An antibody Fv against magnesium-dependent phosphatase-1

The starting design is an antibody Fv that rests both its heavy and light chains on a loop-rich face of magnesium-dependent phosphatase-1 from Tuberaceae. All structures and binding changes described here are computed predictions, not laboratory measurements.

Target sequence: MDPPKTLTDTHPLPKLIIFDLDFTLWPYWIDTHAIPPLRLPPPPPPPPPPPSSPLPTLLDATNTPLPLYPATLPLLAHLASASGVRLAVASRTHTPALALQALDLYNVRQYFDYLEIYPGSKTRHMHRLREKSGVEFRDMLFFDDERRNRDVCGLGVWFVLVGERGVGGGLFDRGVRGWRGGVGVAGAEEGKEVVEVVEVGLI

Starting design: VH: QVQLVESGAEVKKPGSSVKVSCKASGGIFSIPGISWVRQAPGRGLEWMGRFHPRLGAANYAQNFPGRVTITADKSTSTVYMELRSLTSDDTAVYYCARVHYGKALDVWGQGTMVTVSS VL: AIRMTQSPSTLSASVGDRVTITCRASQTLYDFLAWYQQKPGKAPKLLIYDADFLLSGVPSRFSGSGSGTEFTLTISSLQPDDFATYYCQQPYPFPSATFGQGTRLEIK

Numbering is sequential along each chain. Antibody residues are marked heavy or light, and all others belong to the target. The heavy chain covers much of the target loop from Phe23 to His33, with heavy Lys103 pairing with target Asp31, and also reaches Asp145 and Glu146. The light chain lays aromatic rings around target His94 and sets aspartates against Arg92 and Arg148. Each variant is compared with its parent, the best design so far.

The first mutation, light Tyr92Lys, replaces a ring that lies against target Thr32 and His94. The variant is predicted to bind far worse. It cannot be placed reliably on the target, so its contacts are unknown, though a flexible, charged side chain is plausibly a poor substitute for the ring's packing surface.

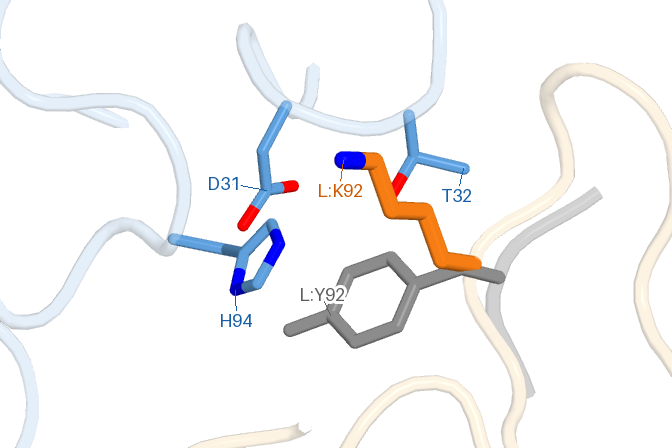
Light Tyr92Lys, with the old side chain gray, the new one orange, and target Asp31, Thr32 and His94 blue. These views use one predicted model apiece and draw its polar contacts as dashes; only those that persist from model to model count as bonds in the text.

Heavy His52Asp/light Tyr30Leu alters both chains. The histidine hydrogen-bonds to target His33 and the Pro27 backbone, while the tyrosine touches His94 and Pro119. The result is a large predicted loss. No dependable binding geometry emerges, and either mutation could be responsible.

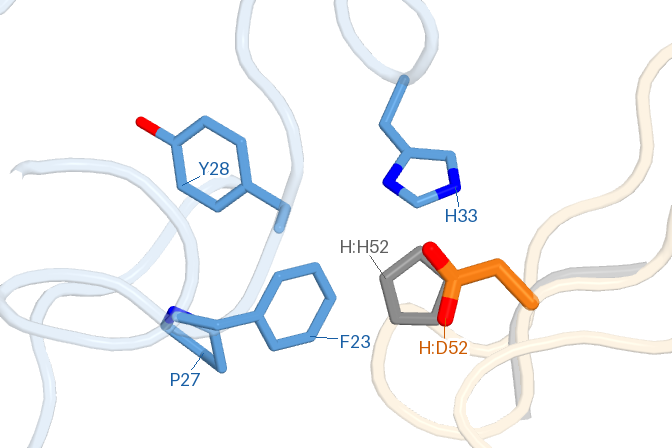
Heavy His52Asp, overlaid on the parent's pose near target Pro27, Tyr28 and His33.

Heavy Arg50Gly/light Tyr92Gly replaces an arginine that hydrogen-bonds to target Thr32 and the tyrosine beside Thr32 and His94. The predicted effect is strongly negative. Heavy Gly50 makes no lasting contact, and light Gly92 only grazes Thr32. The antibody shifts, bringing heavy Phe29 to Glu164 and pulling heavy Pro32 off Phe23 and Trp29, which suggests that at least one of the two side chains helps seat it.

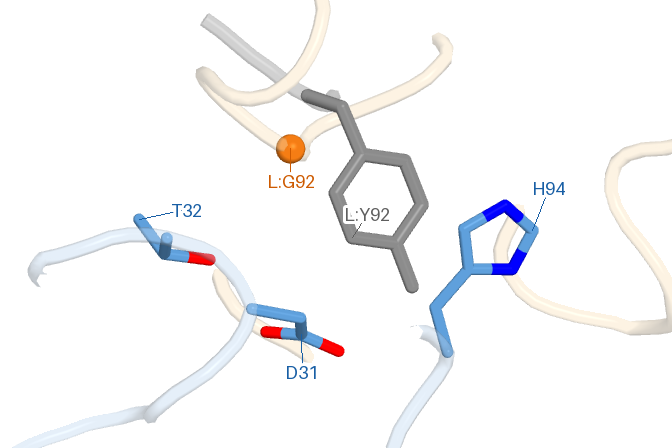
Light Tyr92Gly beside target Asp31, Thr32 and His94.

Heavy Gly102Arg adds a long, basic side chain where glycine just brushes target Glu146. This variant is expected to be a much weaker binder. Its placement is too uncertain to read contacts from, but the loop may need glycine's small size or backbone freedom.

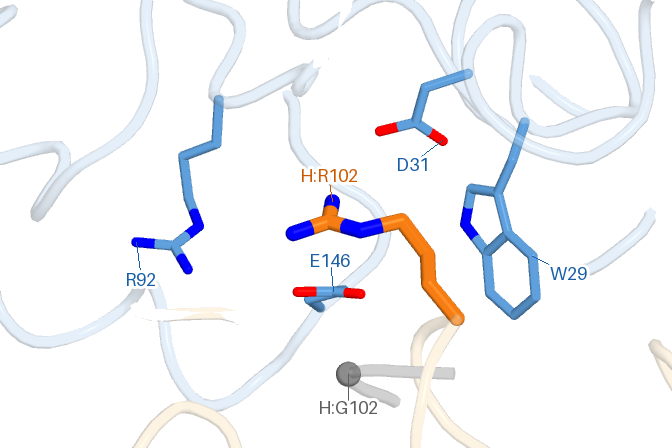
Heavy Gly102Arg, overlaid on the parent's pose among target Trp29, Asp31, Arg92 and Glu146.

Heavy Leu105Met changes a CDR-H3 residue that has no consistent contact with the target. It is predicted to boost binding, and the variant becomes the parent. Methionine makes no such contact either, so the contacts do not explain the gain; an indirect effect on the loop is possible.

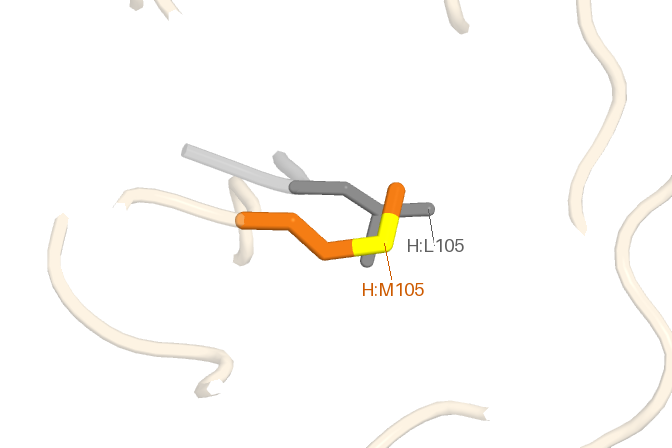
Heavy Leu105Met, with no target residue near enough to draw.

Heavy Tyr101Ser/light Phe32Asn exchanges two rings for small polar groups. In the parent, the tyrosine lies against target Glu146 and the phenylalanine against Arg92 and His94. Together the mutations are predicted to diminish binding sharply. The serine scarcely reaches Glu146, and the asparagine keeps only His94. Light Asp31 gains a hydrogen bond to His94, but heavy Arg50 loses its bonding to Thr32. Lost aromatic packing at one or both sites is a likely cause.

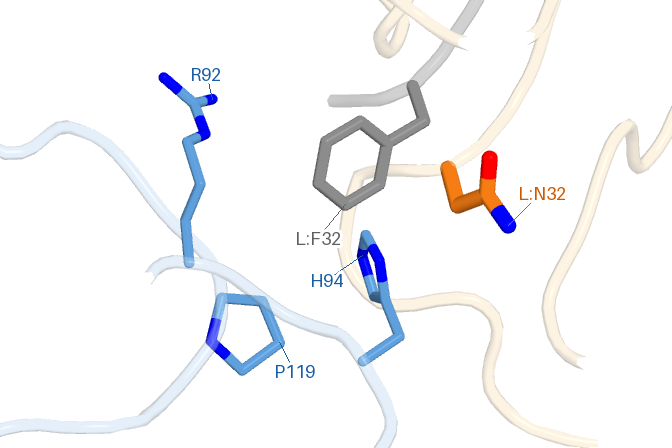
Light Phe32Asn beside target Arg92, His94 and Pro119.

In heavy Arg50Trp/light Tyr92Leu, the outgoing arginine hydrogen-bonds to the side chain and backbone of target Thr32, and the tyrosine touches His94. The variant is predicted to bind better, and both mutations are carried forward. Tryptophan settles against His33 and leucine keeps the His94 contact, although light Phe94 leaves Thr32. Given the glycine pair's result, substantial nonpolar side chains seem to suit these sites, but neither mutation can be credited alone.

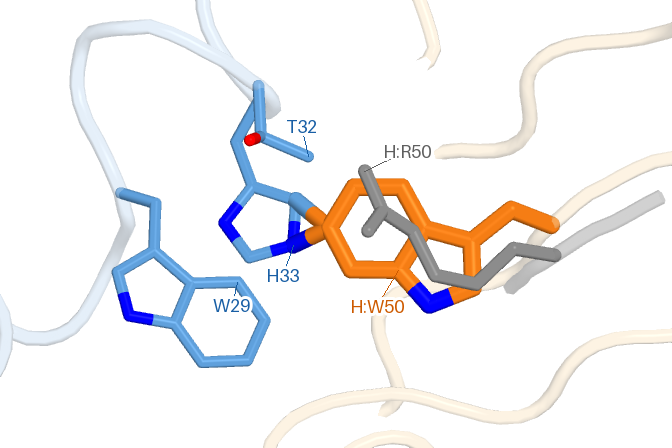
Heavy Arg50Trp beside target Trp29, Thr32 and His33.

Heavy Arg54Gly removes a side chain that touches target Pro27 and hydrogen-bonds to the Glu164 backbone. The outcome is a predicted gain, making this the new parent. Glycine has no persistent contact of its own, but heavy His52 now meets Tyr28. Less bulk may let the loop settle more favorably.

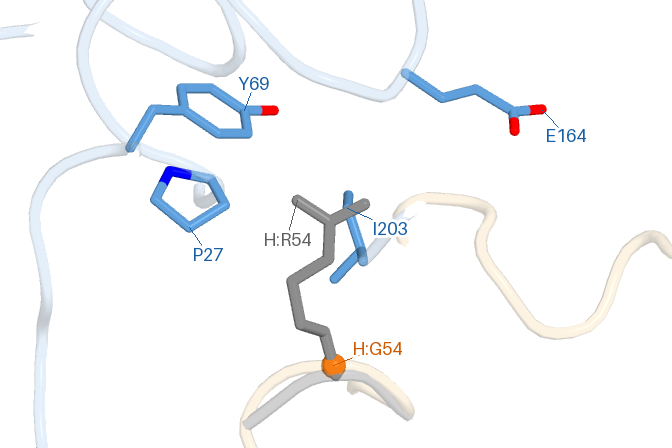
Heavy Arg54Gly near target Pro27, Tyr69 and Glu164.

Light Asp50Asn neutralizes an aspartate that forms salt bridges with target Arg92 and Arg148 but also lies near the like-charged Glu146. The predicted effect is negative. Asparagine still touches Arg148 but forms neither bridge. Attraction to the two arginines apparently outweighs any repulsion, and a new bridge from light Asp52 to Arg148 does not make up the difference.

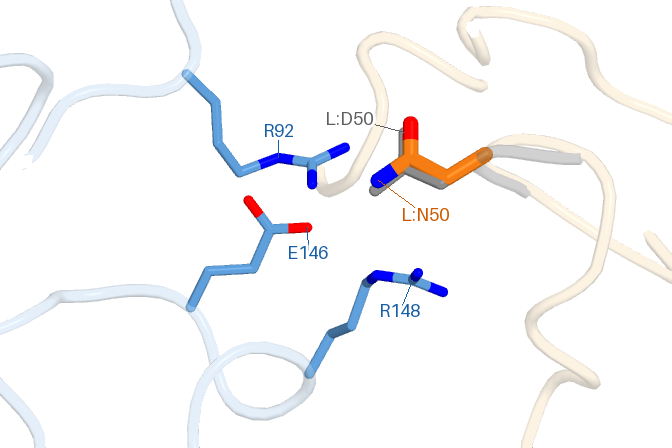
Light Asp50Asn among target Arg92, Glu146 and Arg148.

Heavy Gly54Phe places a ring where the parent's glycine does not engage the target. This variant is predicted to bind worse. The ring reaches Pro27 and Pro67, but among other rearrangements heavy His52 loses Tyr28 and heavy Ala57 loses Thr64. As with arginine, a large residue here seems to make contacts at its neighbors' expense.

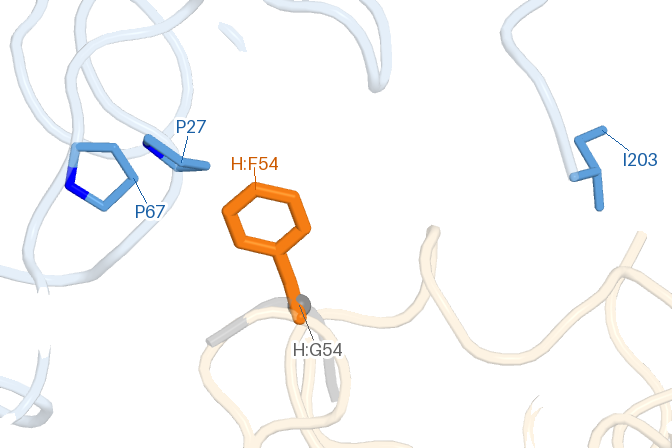
Heavy Gly54Phe near target Pro27, Pro67 and Ile203.

Heavy His52Leu replaces the imidazole that hydrogen-bonds to the target's Pro27 backbone and rests against Tyr28 and His33. A predicted loss follows. Leucine retains only His33, and new packing by heavy Trp50 on Trp29 and heavy Leu55 on Leu66 does not compensate. The site probably favors a flat ring that can also donate a hydrogen bond.

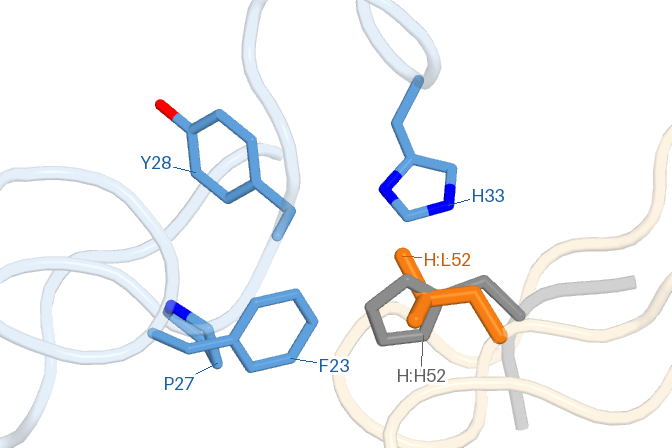
Heavy His52Leu beside target Pro27, Tyr28 and His33.

Heavy Gly102Arg comes up again in the present parent, whose glycine still only skims target Glu146. It is predicted to diminish binding greatly. This time the arginine is modelled in a salt bridge with Glu146, but it also presses against the positively charged Arg92, and heavy Tyr101 loses its hydrogen bond to the Asp145 backbone. Repulsion and loop distortion likely cost more than the ion pair returns.

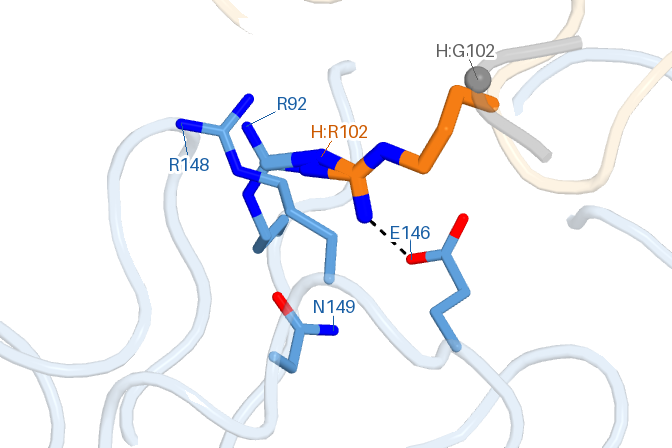
Heavy Gly102Arg among target Arg92, Glu146 and Arg148.

Heavy Ser30Ile/heavy Pro32Trp replaces a serine hydrogen-bonded to target Glu164 and a proline nestled against Phe23 and Trp29. The variant is expected to be a weaker binder. Isoleucine finds no regular partner, while tryptophan touches Phe23 and Glu164 but not Trp29, and heavy His52 slips off Tyr28. The lost hydrogen bond, the altered packing or both may be to blame.

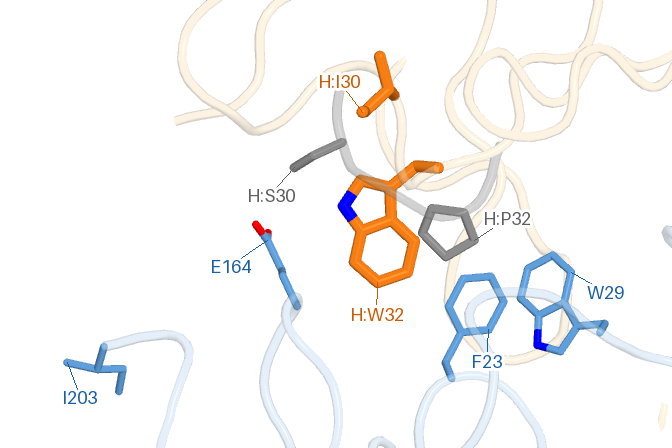
Heavy Ser30Ile/heavy Pro32Trp near target Phe23, Trp29 and Glu164.

Light Tyr49Asp/light Phe53Tyr changes two rings that lie against target Arg148. The pair is predicted to bind worse. The aspartate forms a salt bridge with Arg148 and the new tyrosine maintains its packing, yet heavy Tyr101 loses its bond to the Asp145 backbone. An added ion pair may be worth less here than aromatic cover, although the two mutations are not separated.

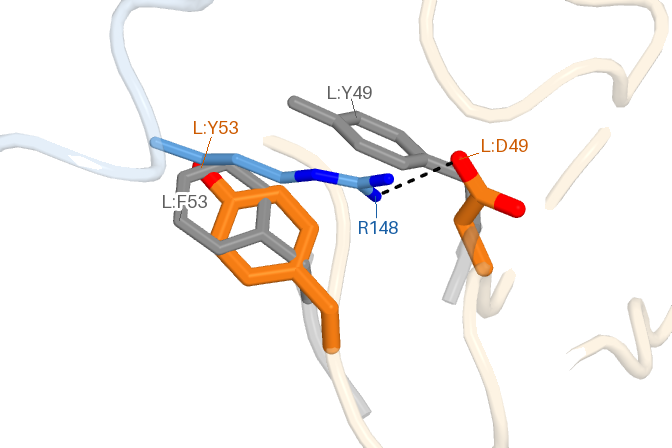
Light Tyr49Asp/light Phe53Tyr beside target Arg148.

Heavy His52Val puts a short, branched side chain in place of the histidine that contacts target Pro27, Tyr28 and His33. The predicted effect is negative. Like leucine, valine keeps only His33, and heavy Ala57 loses Thr64. This supports the inference that nonpolar packing alone cannot replace the imidazole.

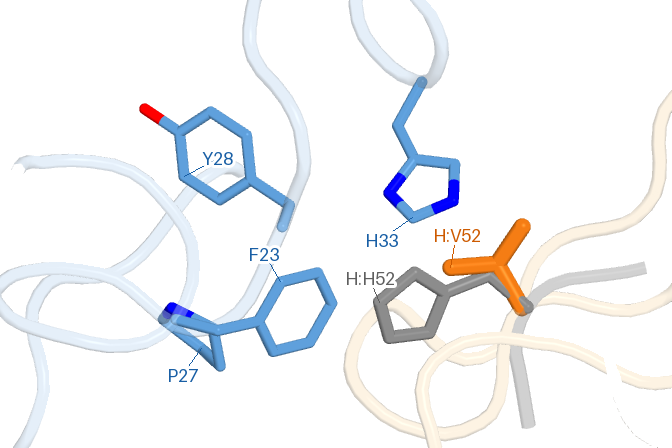
Heavy His52Val beside target Pro27, Tyr28 and His33.

The best design overall carries heavy Arg50Trp/heavy Arg54Gly/heavy Leu105Met/light Tyr92Leu. It is predicted to bind far better than the starting design, and its interface is modelled with confidence.

Final design: VH: QVQLVESGAEVKKPGSSVKVSCKASGGIFSIPGISWVRQAPGRGLEWMGWFHPGLGAANYAQNFPGRVTITADKSTSTVYMELRSLTSDDTAVYYCARVHYGKAMDVWGQGTMVTVSS VL: AIRMTQSPSTLSASVGDRVTITCRASQTLYDFLAWYQQKPGKAPKLLIYDADFLLSGVPSRFSGSGSGTEFTLTISSLQPDDFATYYCQQPLPFPSATFGQGTRLEIK

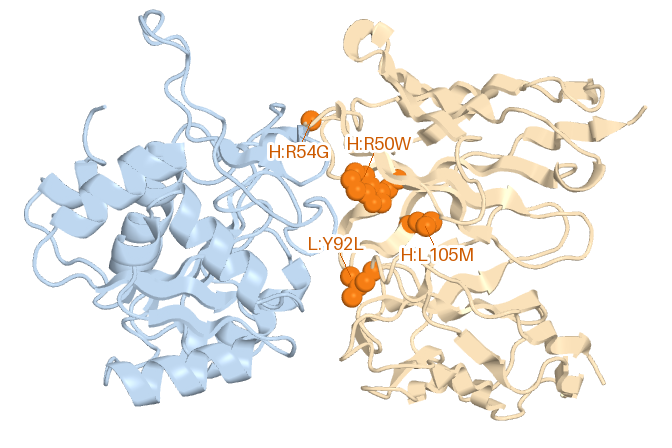
The final complex, with the target pale blue, the antibody pale orange and the side chains that differ from the start as orange spheres.

On the heavy chain, the predictions favor close packing around the target's Phe23 to His33 loop, with a few polar anchors. Heavy Pro32 and heavy Val99 supply compact nonpolar surfaces for Trp29, heavy Trp50 covers Thr32 and His33, heavy His52 bonds to the Pro27 backbone, and heavy Lys103 pairs with target Asp31. Heavy Ser30 and heavy Tyr101 add hydrogen bonds to Glu164 and the Asp145 backbone. Glycine is preferred at heavy positions 54 and 102, and methionine over leucine at heavy position 105.

On the light chain, they favor aspartates at positions 31 and 50 for the target's arginines, rings at light positions 30, 32, 49 and 53 around His94, Pro119, Arg92 and Arg148, and an uncharged, bulky residue at light position 92 against His94. They disfavor lysine at that position, aliphatic replacements for heavy His52, neutralizing light Asp50, and large side chains at the two heavy-chain glycines, even when these add contacts of their own.